# Fitting a nanobody to a bacterial nucleotidyltransferase domain

The surface this nanobody covers mixes aromatic and acidic side chains, spread over helices, strands and loops. It belongs to a bacterial polymerase beta nucleotidyltransferase domain-containing protein.

Target sequence: MKFDKAVLFGSYVAGRPEEYSDIDIGLFMDRLDDNVDYLKLMSSLYHVAMEIDVLIEPHLFIREEDKSGFGEEIEKKGVVIEENR

Starting nanobody: QVQLVESGGGSVQAGGSLRLSCAASGSTFRGRPMGWFRQAPGKEREGVAALNAARGSTYYADSVKGRFTVSLDNAKNTVYLQMNSLKPEDTALYYCAASVFGSYYSLSERYAYYWGQGTQVTVSA

This is the structural model for those sequences.
Amino acid sequence: MKFDKAVLFGSYVAGRPEEYSDIDIGLFMDRLDDNVDYLKLMSSLYHVAMEIDVLIEPHLFIREEDKSGFGEEIEKKGVVIEENR
Amino acid sequence: QVQLVESGGGSVQAGGSLRLSCAASGSTFRGRPMGWFRQAPGKEREGVAALNAARGSTYYADSVKGRFTVSLDNAKNTVYLQMNSLKPEDTALYYCAASVFGSYYSLSERYAYYWGQGTQVTVSA
């Protein structure tokens, strides 16, 4: 699993977070290999996130599949936490 | 190309039930969030129900909670919307949608990347 960027977004970026607001983390990659089991990947991410903090909500953004442009908006406007180029 | 095909729409009297089906083509949808949206004439499209199999969670609009149930048949790659206790206000064109986003499926259409053509549901008083 190799994400090239992690971005904080949502209420922690766009406004004043509420005491129990989710911590939205966007994880970016260009494409998802056809042989990757999506269900296993996302189940693992949810499990890891819950072990760190139950408020963390991971979001997978695949740039090649971003037909709505929402991932591009998050990548542009969010707070970069980690970047591997 | 990814295709979503809705079926099961029709006309029913208030208090009745309908079951919508959405068959997804291609293995790329396995485990991805899927859901239902609707658009009544003259209104904006709104989220109705969604299912995130990887998270093991379902989400419902307040207006349908307790009356509608979303479910998934992995073997048939098909998501369903069971609509009970239907009201005239439920009259709309119902769309199946699928997301490539993995973690949380809100009822916002910004998360929906793939759309079916819709199936009409008409509920008469």

All structures and outcomes here are computed predictions about the interface, not measurements. Numbering runs sequentially along each chain and follows no antibody scheme. Each trial edits the current lead, initially the starting nanobody.

## Arg30Ser and Tyr113Gly

Arg30 in CDR1 grazes target Tyr38, while Tyr113 in CDR3 lies against target Glu65, Asp66 and Ser68, hydrogen-bonding to Asp66. Would these edits be expected to raise or lower binding?

Lower it sharply, most likely. No reliable pose emerges, so neither edit can be singled out.

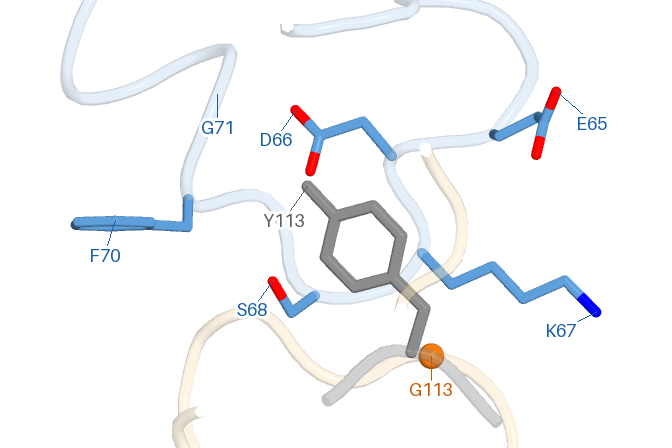
Tyr113Gly overlaid on the earlier pose near target Glu65, Asp66 and Ser68, with the old side chain gray, the new orange and the target blue. Here and below, any dashes link polar atoms that lie close in one sampled model; the description keeps to bonds found in a majority of the models.

## Tyr113Asn and Tyr114Trp

Beside Tyr113, Tyr114 only brushes target Glu65 and Lys67. Which way does predicted affinity move when both change?

Upward, and both edits are kept. Asn113 hydrogen-bonds to the backbone of target Glu65, Lys67 and Ser68, and Trp114 rests against Glu65 and Lys67. A compact amide and a broader ring apparently outweigh two hydrogen bonds lost elsewhere.

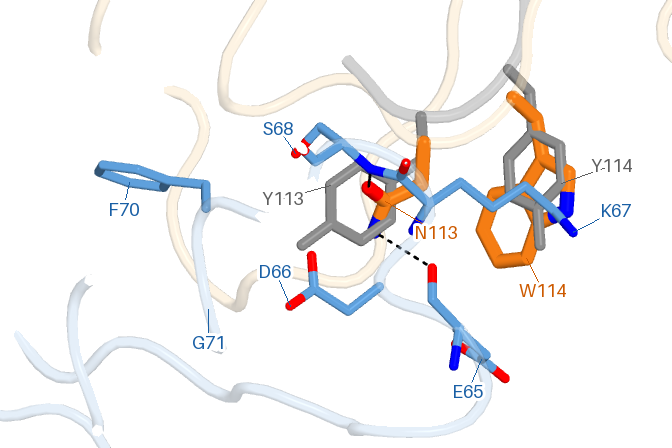
Tyr113Asn and Tyr114Trp beside target Glu65 through Ser68.

## Phe101Arg and Gly102Ser

In CDR3, Phe101 contacts target Phe61 and Phe70, and Gly102's backbone bonds to target Tyr46. How is predicted binding affected?

It isn't, really, so the current lead stays. In a shifted pose, Ser102 grazes target Glu57 and Arg101 forms salt bridges with target Asp22 and Asp24, perhaps offsetting the lost aromatic packing.

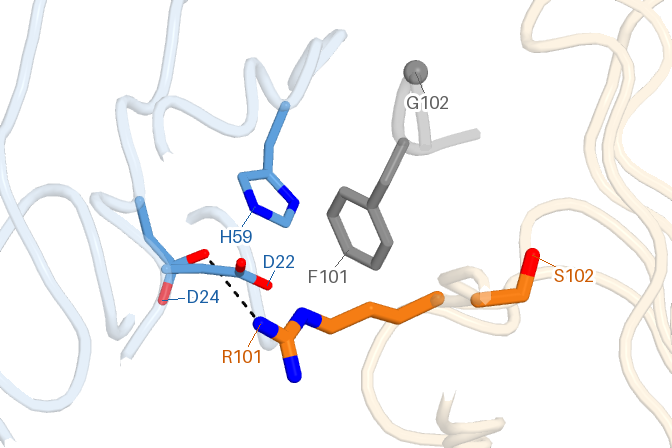
Phe101Arg and Gly102Ser near target Asp22, Asp24 and His59, with the old binder overlaid on the new pose.

## Gly31Arg and Asn113Asp

Gly31 in CDR1 skims target Tyr38 and Leu39, while Asn113 holds the target's loop backbone. Are these edits expected to strengthen binding?

No, they probably weaken it greatly. No dependable pose is found; bulk at 31 or negative charge at 113 could be responsible.

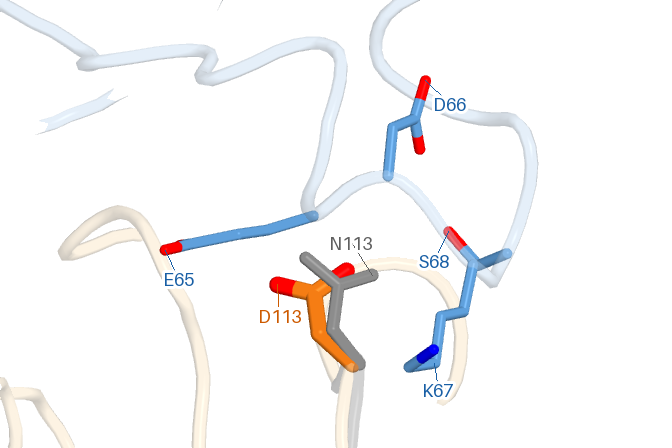
Asn113Asp overlaid on the earlier pose beside target Glu65 through Ser68.

## Ser99Ile and Ser106Arg

Neither CDR3 serine touches the target consistently. Is predicted binding tighter or looser after these edits?

Tighter, and both carry forward. The pose shifts, but neither new residue makes a lasting contact, leaving the gain unexplained.

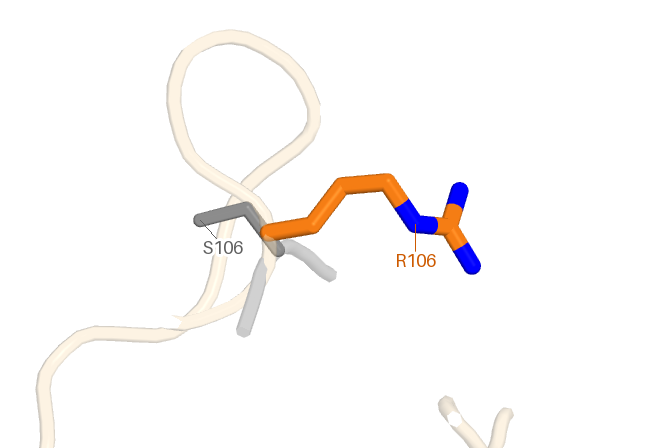
Ser106Arg, with no target residue near enough to draw.

## Ala53Thr and Gly102Tyr

Ala53 in CDR2 brushes target Leu39, and Gly102 now has no stable partner. Should these edits raise or lower predicted binding?

Raise it, most likely, and both join the current lead. Thr53 and Tyr102 only graze target Leu39 and His59, respectively. Binder Arg110 gains packing against target Phe70, so the benefit may be indirect.

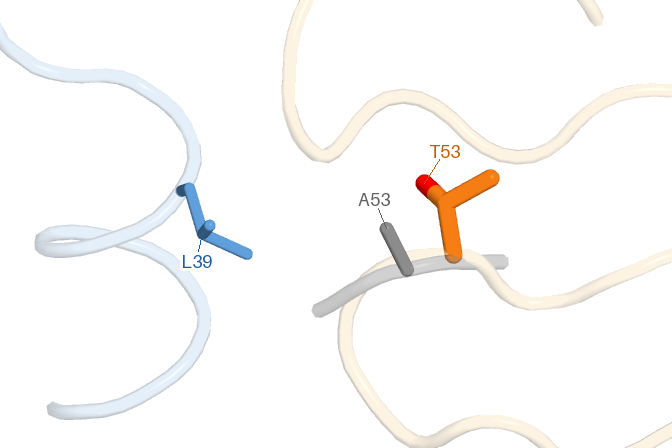
Ala53Thr beside target Leu39.

## Asn113Tyr

Asn113 bonds to the backbone of target Glu65, Lys67 and Ser68. Where does predicted affinity go when tyrosine returns?

Steeply downward. The pose shifts, those bonds vanish, and binder Trp114 leaves target Lys67. The ring seems unable to reproduce the amide's close fit.

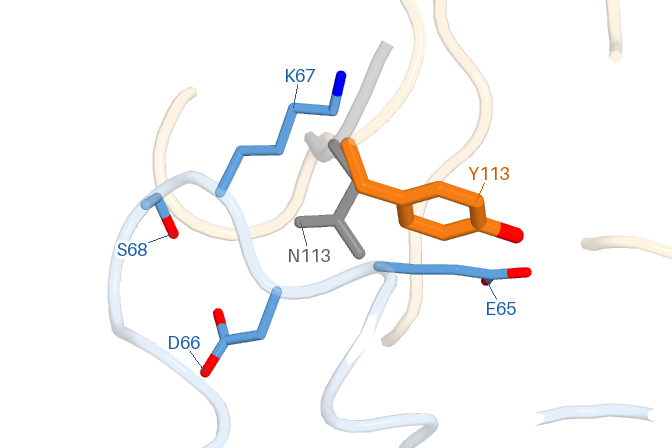
Asn113Tyr beside target Glu65 through Ser68.

## Val100Gly and Tyr102Phe

Val100 in CDR3 nestles against target Phe61 and Phe70, while Tyr102 skims target His59. How does modelled binding respond?

Very negatively, with no trustworthy pose. Glycine may cost hydrophobic packing and loosen the loop, though Tyr102's lost hydroxyl could also matter.

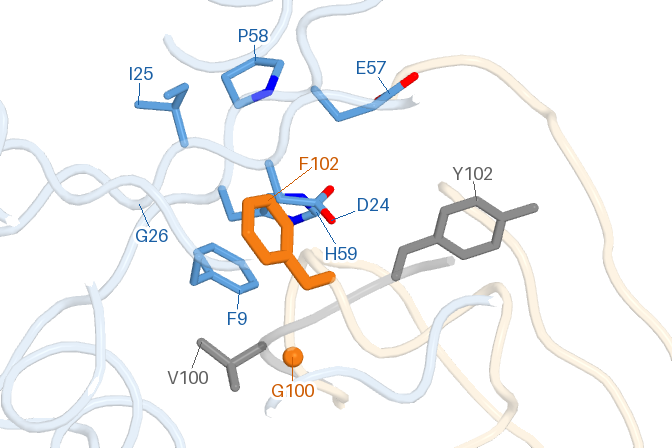
Val100Gly and Tyr102Phe overlaid on the earlier pose near target Phe9, Asp24 and His59.

## Arg55Lys and Trp114Phe

Arg55 in CDR2 lies on target Tyr46 and pairs with target Glu57; Trp114 covers target Glu65 and Lys67. Are these edits predicted to strengthen binding?

No, the pair is probably neutral and is not kept. Lys55 preserves both contacts, as suits a conservative swap. Phe114 retains only Glu65, but new CDR1 contacts with target Asp34 may compensate.

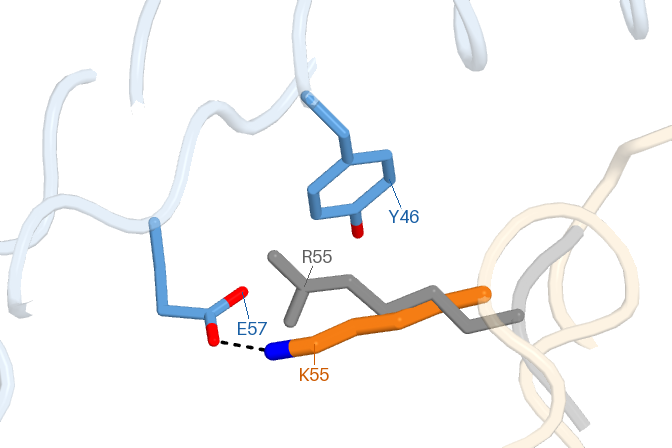
Arg55Lys beside target Tyr46 and Glu57.

## Arg55Met and Ala112Gln

Arg55 has its salt bridge to target Glu57, and Ala112 in CDR3 lightly touches target Ser68. Tighter or looser predicted binding?

Far looser. The nanobody sits differently, with Met55 against target Phe61, Ile62 and Asp66, and Gln112 lacking a steady partner. Either edit might upset the earlier arrangement.

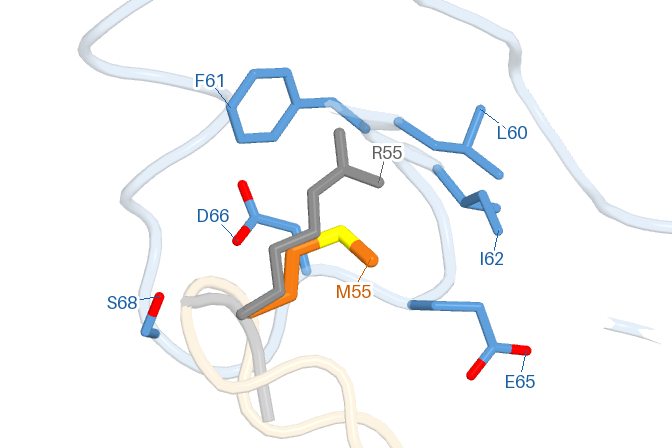
Arg55Met near target Phe61, Ile62 and Asp66, with the old binder overlaid on the new pose.

## Phe101Pro

Phe101 now sits among target Phe9, His59 and Phe70. Would proline be expected to raise or lower binding?

Lower it greatly, most likely. The pose shifts and Pro101 makes only glancing contacts. Binder Tyr102 takes over the three partners, apparently without making up for the lost ring or proline's backbone constraint.

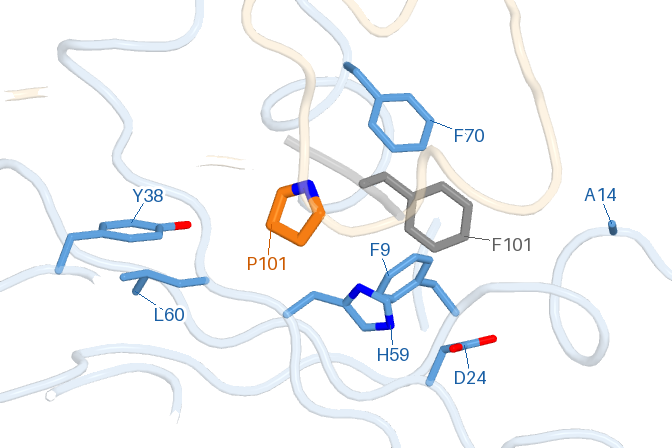
Phe101Pro near target Phe9, His59 and Phe70.

## Tyr105His and Tyr111Arg

In CDR3, Tyr105 rests on target Gly15 and Tyr111 on target Phe70. Which way does predicted affinity move?

Far downward. His105 has no steady contact, and although Arg111 still meets Phe70, binder Arg110 no longer does. Lost packing or repulsion between adjacent arginines could contribute.

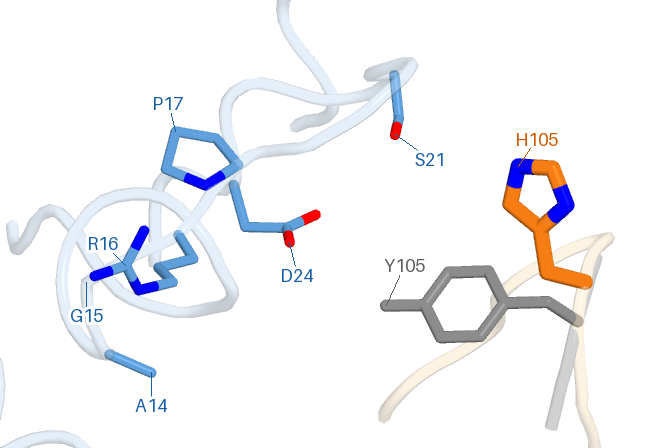
Tyr105His near target Gly15, Arg16 and Pro17.

## Thr28Leu and Phe101Gly

Thr28 in CDR1 contacts target Leu32, and Phe101 occupies the target's aromatic cluster. How is predicted binding affected?

Negatively. Leu28 makes only faint contacts, and Gly101 merely skims target His59. The missing ring is a plausible cause, though this trial does not isolate it.

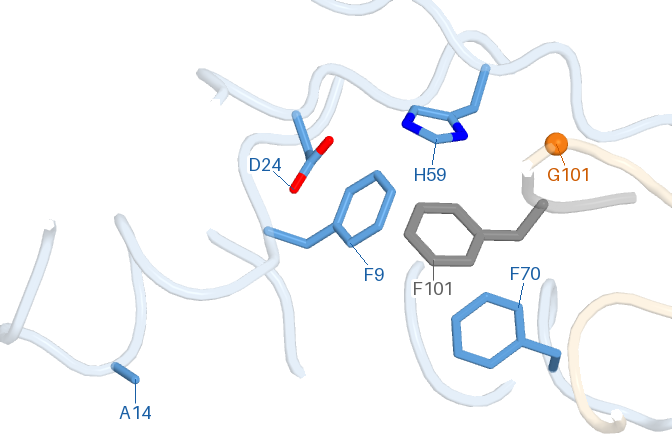
Phe101Gly near target Phe9, His59 and Phe70.

## Asn113Asp

Asn113 lies against target Asp66 while bonding to the surrounding backbone. Is aspartate alone expected to strengthen binding?

No, it probably weakens it. Asp113 loses the bond to target Glu65's backbone, presumably because it lacks the amide's hydrogen donor, and brings a like charge near Asp66.

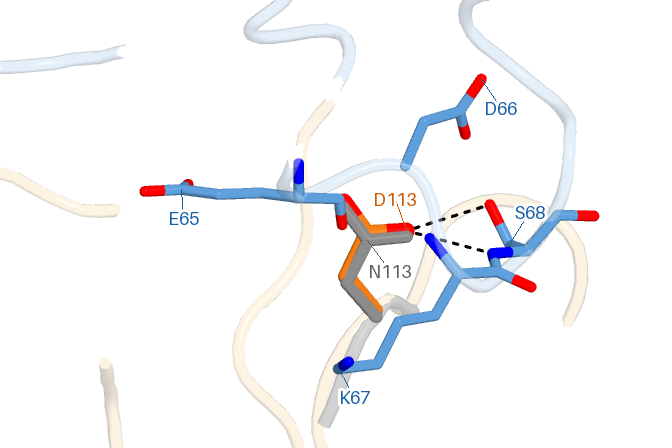
Asn113Asp beside target Glu65 through Ser68.

## Val100Ala and Arg110Gly

Val100 touches target Phe61 and Phe70; Arg110 in CDR3 also meets Phe70 and pairs with target Glu73. Tighter or looser modelled binding?

Looser. Ala100 reaches only Phe61, and Gly110 keeps just a backbone bond to target Ser68. Both truncations strip contact from Phe70, which, with the lost salt bridge, may explain the decline.

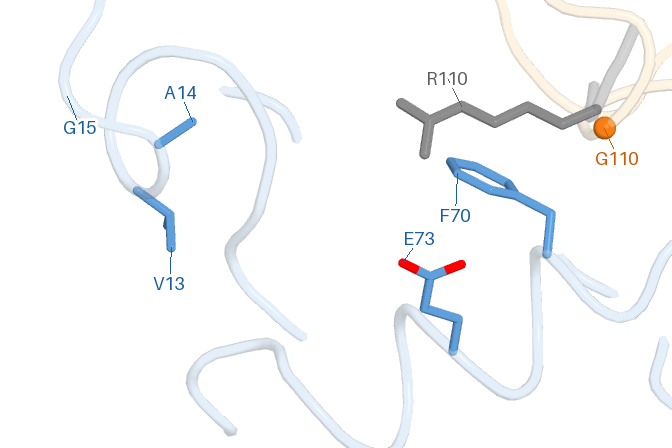
Arg110Gly near target Phe70 and Glu73.

## Arg32Ile

Arg32 in CDR1 leans on target Tyr38 and forms a salt bridge with target Glu65. Should isoleucine raise or lower modelled binding?

Lower it substantially, most likely. Ile32 still meets Tyr38, suggesting that the lost charge pair matters. Binder Val100 also slips off target Phe61.

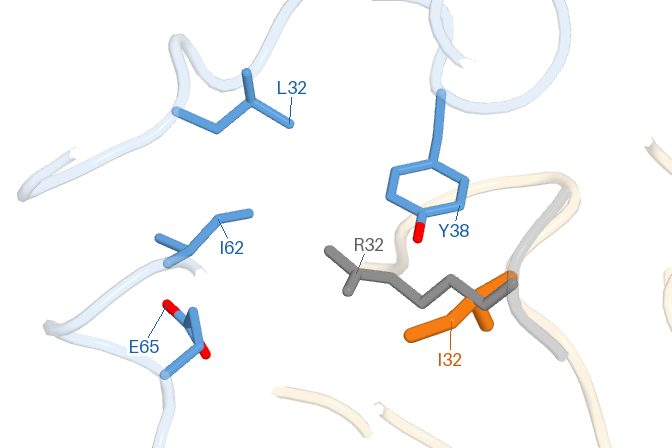
Arg32Ile near target Tyr38 and Glu65.

## Arg55Ile

Arg55 likewise combines packing, on target Tyr46, with a salt bridge, to target Glu57. Which way does predicted affinity move with isoleucine?

Upward, giving a new current lead. Ile55 keeps Tyr46, while binder Tyr104 gains a hydrogen bond to Glu57. Binder Tyr105 reaches target Glu18, and binder Arg106 pairs with target Glu19. Removing arginine may let CDR3 settle more favorably.

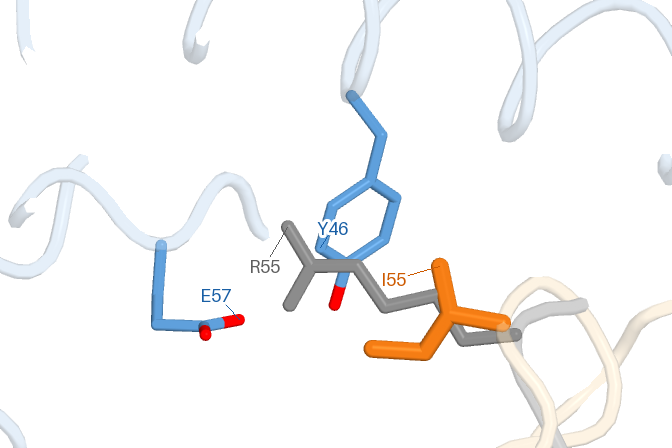
Arg55Ile beside target Tyr46 and Glu57.

## Asn52Asp

Asn52 in CDR2 hydrogen-bonds to target Tyr46. How does aspartate affect predicted binding?

Very negatively. Asp52 only grazes Tyr46, and several CDR3 contacts disappear. This spot seems to prefer a neutral amide to a charge.

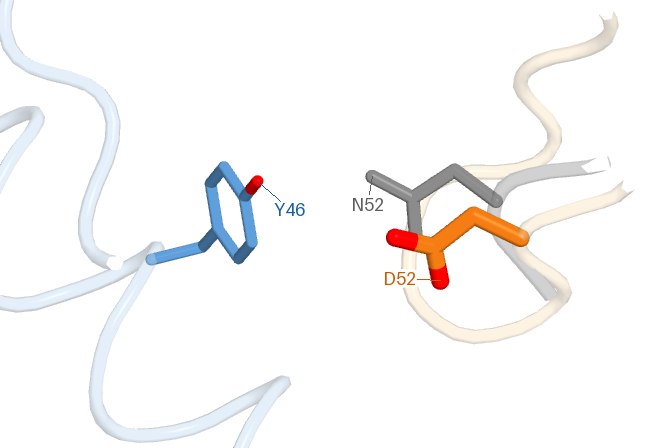
Asn52Asp beside target Tyr46.

## The resulting nanobody

The best design carries Ala53Thr, Arg55Ile, Ser99Ile, Gly102Tyr, Ser106Arg, Tyr113Asn and Tyr114Trp. It is predicted to bind far better than the start, with a confidently modelled interface.

Final sequence: QVQLVESGGGSVQAGGSLRLSCAASGSTFRGRPMGWFRQAPGKEREGVAALNTAIGSTYYADSVKGRFTVSLDNAKNTVYLQMNSLKPEDTALYYCAAIVFYSYYRLSERYANWWGQGTQVTVSA

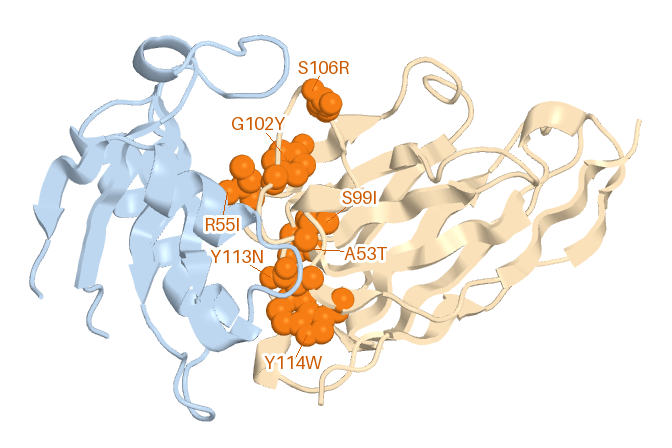
The final complex, with the target pale blue, the binder pale orange and side chains that differ from the start as orange spheres.

## What this target wants

The predictions favor hydrophobic CDR3 side chains against the target's aromatic patch around Phe70: valine at binder position 100 and phenylalanine at 101. Arginine at 101 is tolerated alongside Gly102Ser, whereas every variant that shrinks 100 or 101 fares worse. Tyr105 and Tyr111 look worth keeping, though they are only tested together.

They also favor neutral amides at binder positions 52 and 113, facing target Tyr46 and the Glu65–Ser68 backbone, with an aromatic ring at 114. Aspartate at either amide position, or tyrosine at 113, is best avoided.

Positive charge is favored selectively. Binder Arg32 appears important opposite target Glu65, and binder Arg106 and Arg110 meet target Glu19, although neither is tested alone. At binder position 55, isoleucine against target Tyr46 does better than arginine, so each salt bridge has to be judged in its own setting.